Reading binder mutations against a phage tail protein

The target is a phage tail protein, or possibly one domain of it: MGKIGSFGKKLIFETSDKKVLTPGDFNQKVSGRWSTHNITFGKPKSEFNGSNLRKISFNIILDSNYGIKPRKMLETLEKMVESGDVETLVIGGKKVGKYKWKITDISEKWDVVYSGGELSRVTVNVSMEEYL

The starting minibinder is: SSSDEEQDRLRAKFKRMLGMQGSLSPETRERLAASMVRDLRDGRSVAEASEAASRVVADEIPGDPARAVQFMFSLLQVARYALRVKDRVFRRQ

Backbone model:
């Protein structure tokens, strides 16, 4: 298998002759914390209190036509969110960022369900946040 | 040969796909595209070529989560396209 990246042991970003994830819609939020104090007869003063944890989000399409088992992978993602799993994000054999990450949220759009109830395609939005 | 021409077109396509998010320099995109075509020409699988490509760039995107994830996504899209076309482009494999 051609592992390109990973998030712990449960989520592997890989390719094979039969299997490819389809990612998209990447977003990142970087923000700082500021306090603002009023001053009589002047503009307020500001104090920097540090940066917030970085947040990233992206979509993945879990599609059985590309060798993915959508319901099984979706259940894995759901369990990681509900268990508060904290893992290292690795790409190209190197740790991404200074910290571990957690999946804080997922949202699911069930795109294709066959008549037997088999989930064939789902679009998942994944939100991650740094964990110190 | 016509196979060489197809391989050149594939390299150009890979380079364009790697540039979609702007995370890699033109030089790095060219190096990666050429490396992937070379690996596939030499009979390595798309999986092997993709994994090797991921390591070539890892040192160039240190510590920046956005660039790292965008690169990973671009590489997955290149791998998907390569799977569609490799048998046609590299028939002698």
């Amino acid at each position: 298998m051609g592992k390109i990246g990973s998030f712990g042991k449960k989520l592997i970003f890989e390719t094979s002759d039969k299997k490819v994830l389809t990612p998209g819609d990447f977003n990142q939020k970087v923000s700082g914390r500021w306090s603002t104090h009023n001053i009589t007869f002047g503009k307020p003063k500001s104090e920097f209190n540090g940066s917030n944890l970085r947040k990233i989000s992206f979509n993945i399409i879990l599609d059985s036509n590309y060798g993915i088992k959508p319901r099984k992978m979706l259940e894995t993602l759901e369990k990681m969110v509900e268990s508060g799993d904290v893992e290292t994000l690795v790409i190209g054999g190197k740790k991404v960022g200074k910290y571990k990450w957690k999946i804080t949220d997922i949202s699911e759009k069930w795109d294709v369900v066959y008549s037997g109830g088999e989930l064939s395609r789902v679009t998942v939005n994944v939100s991650m946040e740094e964990y110190l | 040969s016509s196979s060489d021409e197809e391989q050149d077109r594939l390299r150009a396509k890979f380079k364009r796909m790697l540039g979609m998010q702007g995370s890699l320099s033109p030089e790095t995109r060219e190096r990666l595209a050429a490396s992937m075509v070379r690996d596939l020409r030499d009979g390595r699988s798309v999986a092997e070529a993709s994994e090797a490509a991921s390591r070539v760039v890892a040192d160039e995107i240190p510590g920046d989560p956005a660039r790292a994830v965008q690169f990973m996504f671009s590489l997955l899209q290149v791998a998907r396209y390569a799977l569609r076309v490799k048998d046609r482009v590299f028939r002698r494999q």

All structures here are computed, so read every effect on binding as a prediction rather than a measurement.

Q: In step 1, does mutating binder serine 25 to aspartate compromise recognition of the target?

A: No, predicted recognition improves, and this design becomes the current lead. Neither side chain makes a steady target contact from this loop, so the contacts do not explain the gain.

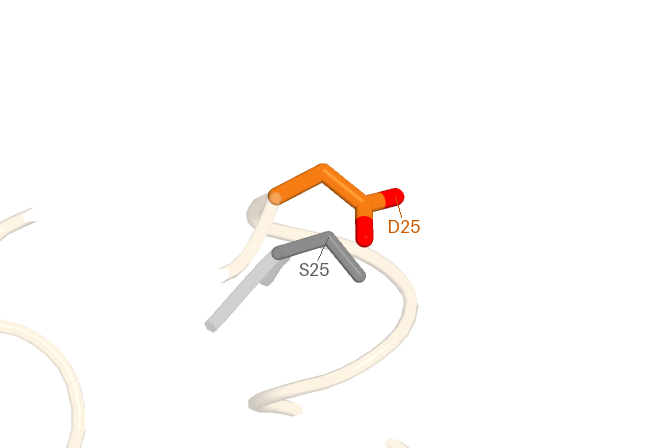
Serine 25 to aspartate, with the old side chain gray and the new one orange; target residues, blue in these close-ups, are too distant to appear. The close-ups each come from a single predicted structure, whose polar contacts are dashed; the text goes by what most predictions agree on, which may be fewer bonds.

Q: Step 2, true or false: alanine 66 to tyrosine strengthens binding.

A: False; predicted binding gets weaker, and alanine stays. In helix 4, Ala66 rests against target Phe26. Tyrosine adds a hydrogen bond to that residue's backbone and reaches target Asn27 and Gln28, but binder Leu83 loses touch with target Asp17. The bulky ring may disturb how the helix sits.

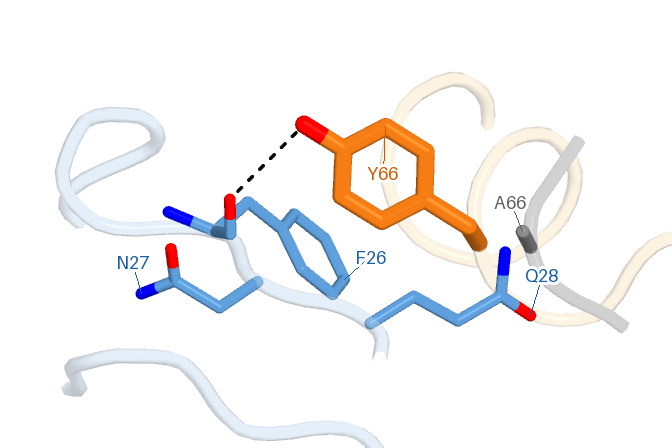
Alanine 66 to tyrosine, beside target Phe26, Asn27 and Gln28.

Q: What is the effect of step 3, proline 62 to lysine with leucine 83 to histidine?

A: Positive, by prediction, and both mutations join the lead. Loop position 62 has no steady target contact either way. In helix 4, Leu83 lies against target Ser16 and Asp17, whereas histidine hydrogen-bonds to Asp17 and the Thr15 backbone, plausibly suiting this polar patch better.

The binder also shifts. Helix 4 leaves target Phe26, while binder Met17 meets target Tyr66, and binder Met20 and Gln21 engage target Ile61. Neither mutation can be credited alone.

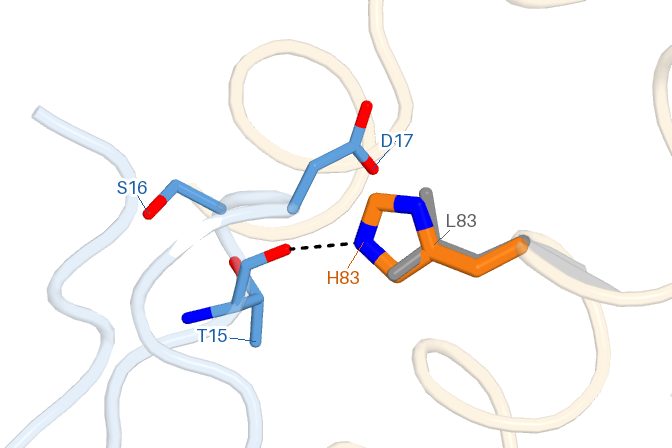
Leucine 83 to histidine near target Thr15, Ser16 and Asp17, with the old binder overlaid on the new pose.

Q: Would step 4, valine 69 to alanine with glutamine 77 to serine, strengthen the binder's grip?

A: No, the predicted grip is far weaker, and the lead stands. In helix 4, Val69 nestles against target Phe58 and Leu89. Gln77 hydrogen-bonds to the backbone of target Ile61 and Asp63 and touches Tyr66 and Ile68. The variant has no reliable placement, perhaps because the shorter side chains cannot reach these partners.

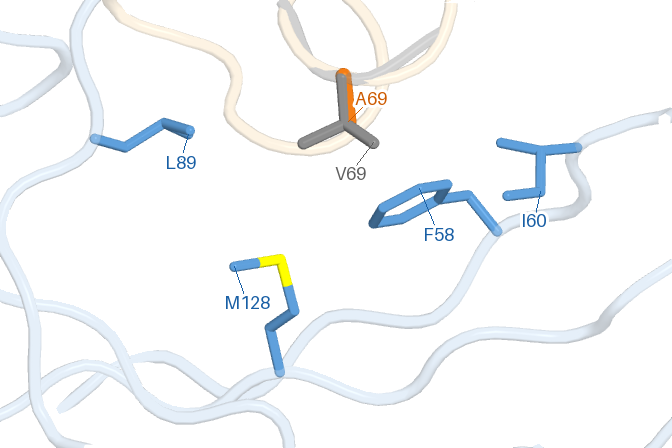
Valine 69 to alanine on the lead's pose, near target Phe58, Ile60, Leu89 and Met128.

Q: In step 5, does arginine 92 to asparagine compromise recognition?

A: Yes, modelled recognition suffers, so the lead is unchanged. Neither residue steadily touches the target from the binder's tail. Yet helix 4 returns to target Phe26, and the step 3 contacts with target Tyr66 and Ile61 disappear. Local contacts do not explain this movement.

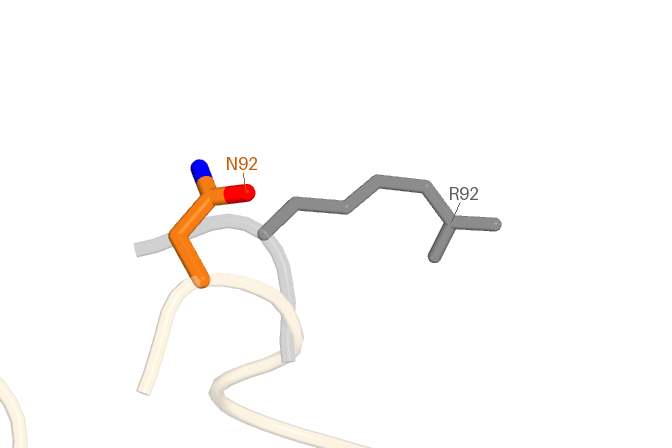
Arginine 92 to asparagine, overlaid in the new pose, with no target residue nearby.

Q: Step 6, true or false: glycine 63 to tryptophan, valine 69 to arginine and methionine 72 to glutamine strengthen binding.

A: False; predicted binding is much weaker, and all three are dropped. Loop residue Gly63 only grazes target Val96 and Gly97. Val69 covers target Phe58 and Leu89, while Met72, also in helix 4, covers target Gly5, Phe13 and Ile91. No convincing complex emerges. Burying charged and polar groups on this oily surface is probably costly, though tryptophan's bulk could contribute.

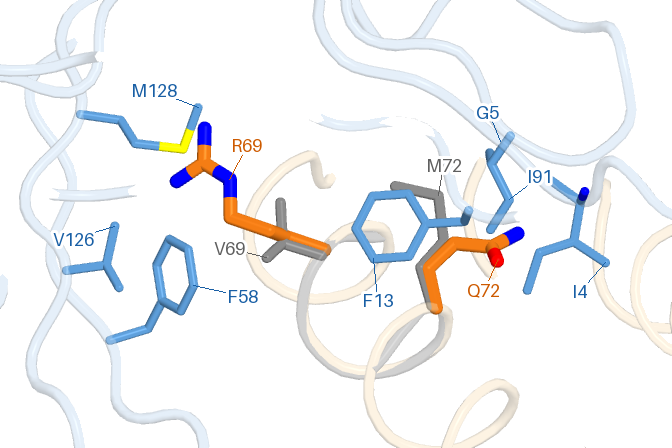
Methionine 72 to glutamine and valine 69 to arginine on the lead's pose, near target Phe13, Phe58 and Ile91.

Q: What is the effect of step 7, methionine 17 to leucine, glutamate 51 to arginine and phenylalanine 71 to isoleucine?

A: Negative, and strongly so in the model; the lead stands. Leu17 in helix 1 loses methionine's contact with target Tyr66, and Ile71 in helix 4 loses phenylalanine's with target Ile91. In helix 3, Glu51 hydrogen-bonds to the backbone of target Met1 and Gly2, but arginine merely brushes Met1 and Lys3, where its positive charge may be unwelcome. The binder also shifts toward target Phe26.

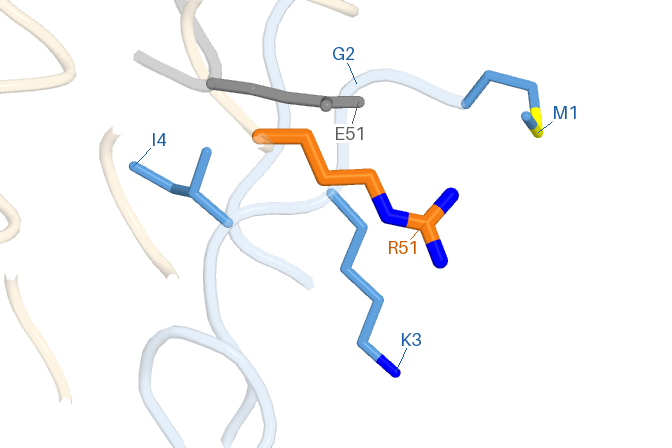
Glutamate 51 to arginine, beside target Met1, Gly2, Lys3 and Ile4.

Q: Would step 8, glutamate 51 to aspartate, alanine 68 to lysine and glutamine 77 to histidine, strengthen the grip?

A: No, it greatly weakens the predicted grip, and none is kept. The model cannot settle on a placement. Aspartate and histidine may miss the target backbone hydrogen bonds that Glu51 and Gln77 make. Ala68 in helix 4 sits against target Ile91 and Val96, a hydrophobic spot likely ill suited to lysine.

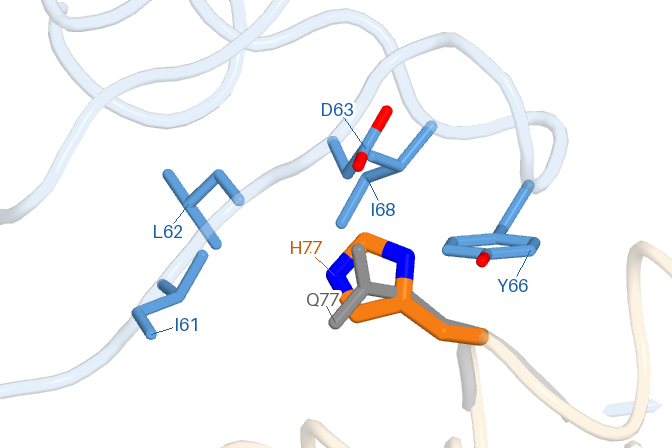
Glutamine 77 to histidine on the lead's pose, near target Ile61, Asp63, Tyr66 and Ile68.

Q: In step 9, does glutamate 6 to alanine compromise recognition?

A: Yes, predicted recognition is badly compromised, so glutamate stays. This helix 1 position has no steady target contact before or after, leaving the cause unclear. The binder moves, gaining contacts with target Gly97 and Phe26 while losing those from step 3 with target Tyr66 and Ile61.

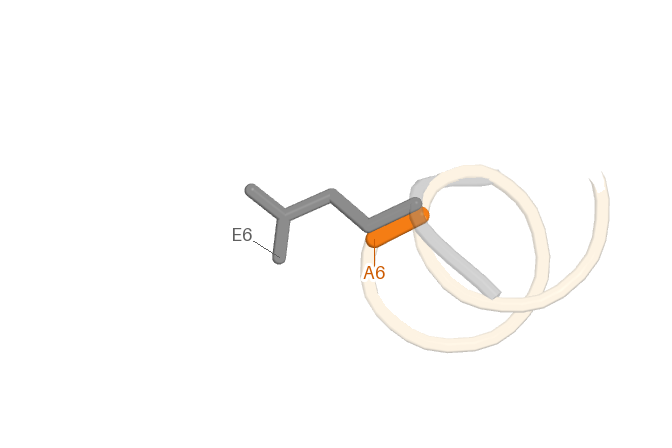
Glutamate 6 to alanine, overlaid in the new pose, with no target residue in range.

Q: Step 10, true or false: arginine 80 to asparagine with arginine 92 to asparagine strengthens binding.

A: False; computed binding is far weaker, and the lead stands. Arg80 in helix 4 lies against target Leu21 and Gly67, whereas Asn80 touches Val20 instead. Position 92 still has no steady partner. The binder again drifts toward target Phe26, as it does with Asn92 alone.

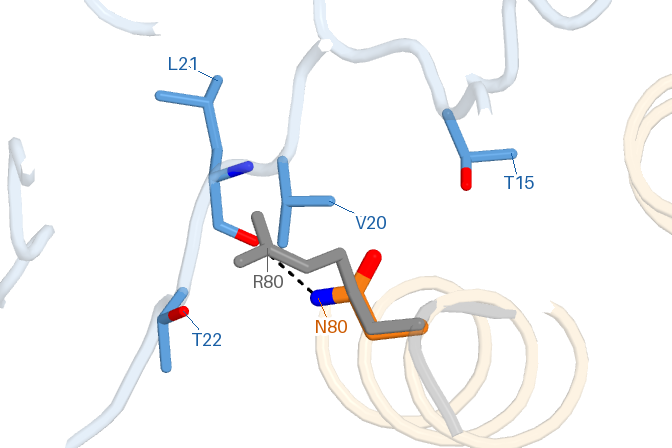
Arginine 80 to asparagine, overlaid in the new pose, near target Thr15, Val20, Leu21 and Thr22.

Q: What is the effect of step 11, glutamate 6 to alanine with arginine 92 to asparagine?

A: Negative, by prediction, so the pair is set aside. Neither position steadily contacts the target, yet the same shift toward Phe26 appears. The loss is smaller than with Ala6 alone, so these effects do not simply add.

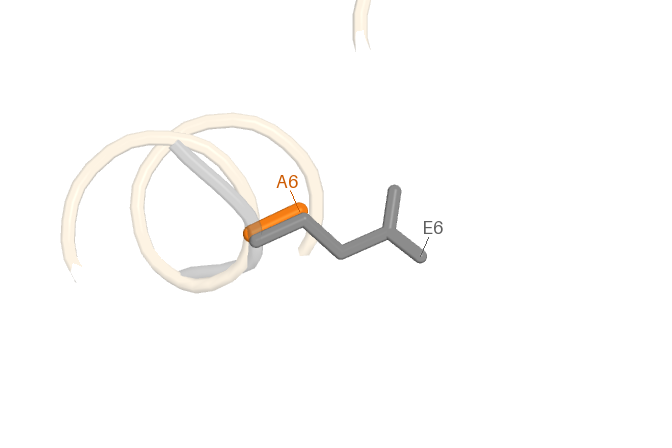
Glutamate 6 to alanine, overlaid in the new pose, with no target residue close enough to draw.

Q: Would step 12, glutamine 21 to histidine, valine 69 to alanine and tyrosine 81 to phenylalanine, strengthen the grip?

A: No, the expected grip is much weaker, and the lead stands. Loop residue Gln21 touches target Ile60 and Ile61 and hydrogen-bonds to the Ile61 backbone; Tyr81 in helix 4 leans on target Tyr66. The variant has no dependable placement. As in step 4, alanine may leave a gap beside target Phe58 and Leu89, but it is never tested alone.

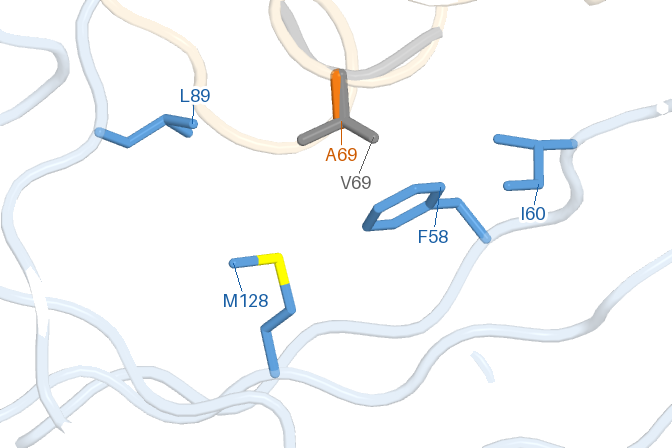
Valine 69 to alanine on the lead's pose, beside target Phe58, Ile60, Leu89 and Met128.

Q: In step 13, do leucine 75 to methionine, arginine 80 to asparagine and arginine 92 to asparagine compromise recognition?

A: No, predicted recognition improves, and all three enter the current lead. In helix 4, Met75 touches target Ile4, as leucine does. Asn80 keeps arginine's contacts with target Leu21 and Gly67 and adds a hydrogen bond to the Tyr66 backbone. Asn92 has no steady contact. Binder His83 gains hydrogen bonds to target Thr15 and the Ser16 backbone, while binder Ser50 lets go of Thr15.

Only Met75 separates this design from step 10, so it makes the difference in this background. Its flexible side chain may fit Ile4 in a way that preserves the pose.

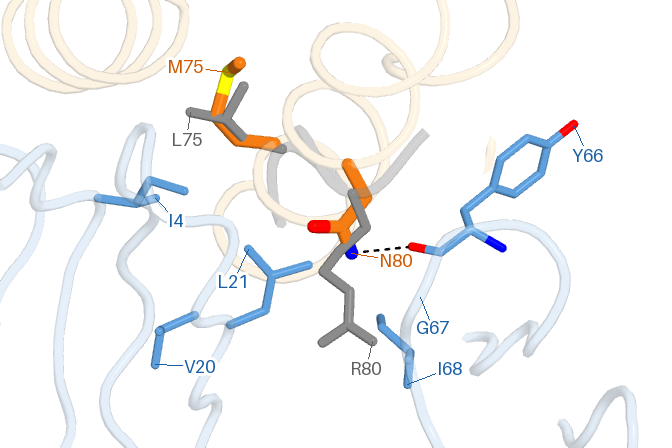
Arginine 80 to asparagine and leucine 75 to methionine, near target Ile4, Leu21, Tyr66 and Gly67.

Q: Step 14, true or false: serine 45 to phenylalanine, phenylalanine 73 to arginine and tyrosine 81 to lysine strengthen binding.

A: False; predicted binding falls sharply, and none is retained. Loop residue Ser45 only skims target Asp17, and Tyr81 now has no steady partner. Phe73 in helix 4, however, sits among target Phe13, Ile60, Leu62 and Met73. A charge in that hydrophobic pocket is a plausible reason why no credible complex forms.

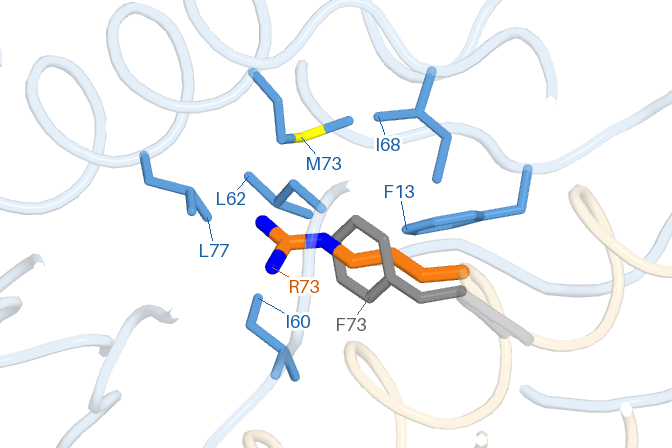
Phenylalanine 73 to arginine on the lead's pose, among target Phe13, Ile60, Leu62 and Met73.

Q: What is the effect of step 15, alanine 58 to serine, alanine 66 to glutamine and phenylalanine 71 to methionine?

A: Neutral, by prediction, so the lead is kept. In helix 3, Ser58 gives up alanine's contact with target Lys94 but hydrogen-bonds to the Ile91 backbone. Gln66 keeps target Phe58 and loses Pro44. Met71 only grazes target Ile91, whereas phenylalanine covers both Ile91 and Ile4. Gains and losses may cancel.

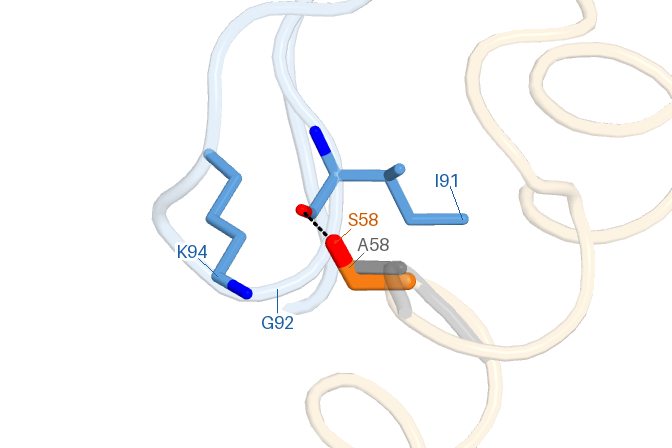
Alanine 58 to serine, beside target Ile91, Gly92 and Lys94.

Q: Would step 16, methionine 17 to phenylalanine, glutamine 21 to phenylalanine and phenylalanine 73 to leucine, strengthen the grip?

A: No, the modelled grip is far weaker, and the lead stands. Phe17 loses target Tyr66. Phe21, whose side chain cannot hydrogen-bond, leaves target Ile61 for Gly24. Leu73 exchanges the pocket for target Pro23, Phe26 and Phe58 as the binder shifts, suggesting that hydrophobicity needs the right shape too.

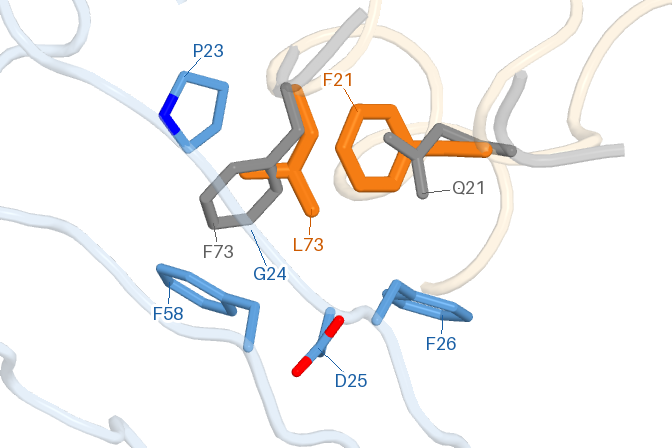
Phenylalanine 73 to leucine and glutamine 21 to phenylalanine, overlaid in the new pose, near target Pro23, Gly24, Phe26 and Phe58.

The best design comes from step 13 and carries Asp25, Lys62, Met75, Asn80, His83 and Asn92. Its interface is confidently modelled, and it is predicted to bind far better than the start: SSSDEEQDRLRAKFKRMLGMQGSLDPETRERLAASMVRDLRDGRSVAEASEAASRVVADEIKGDPARAVQFMFSMLQVANYAHRVKDRVFRNQ

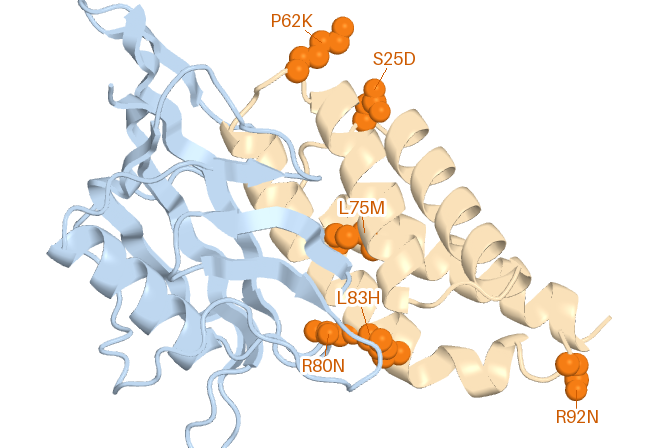
The final complex, with the target pale blue, the binder pale orange and side chains that differ from the start as orange spheres.

The predictions favor a hydrophobic face on binder helix 4: small Ala68 against target Ile91 and Val96, Val69 against Phe58 and Leu89, aromatic Phe73 in the pocket by Ile60 and Leu62, and Phe71, Met72 and Met75 around Ile4. Beside that face, they favor polar side chains that reach the target backbone, with binder Gln21 at Ile61, Asn80 at Tyr66 (when Met75 is present) and His83 at Ser16. Binder Met17 and Met20 add packing against target Tyr66 and Ile61.

They disfavor charging or shrinking the hydrophobic face, although that evidence comes from combined mutations. They also disfavor changes, even distant ones such as losing binder Glu6, that send helix 4 back toward target Phe26.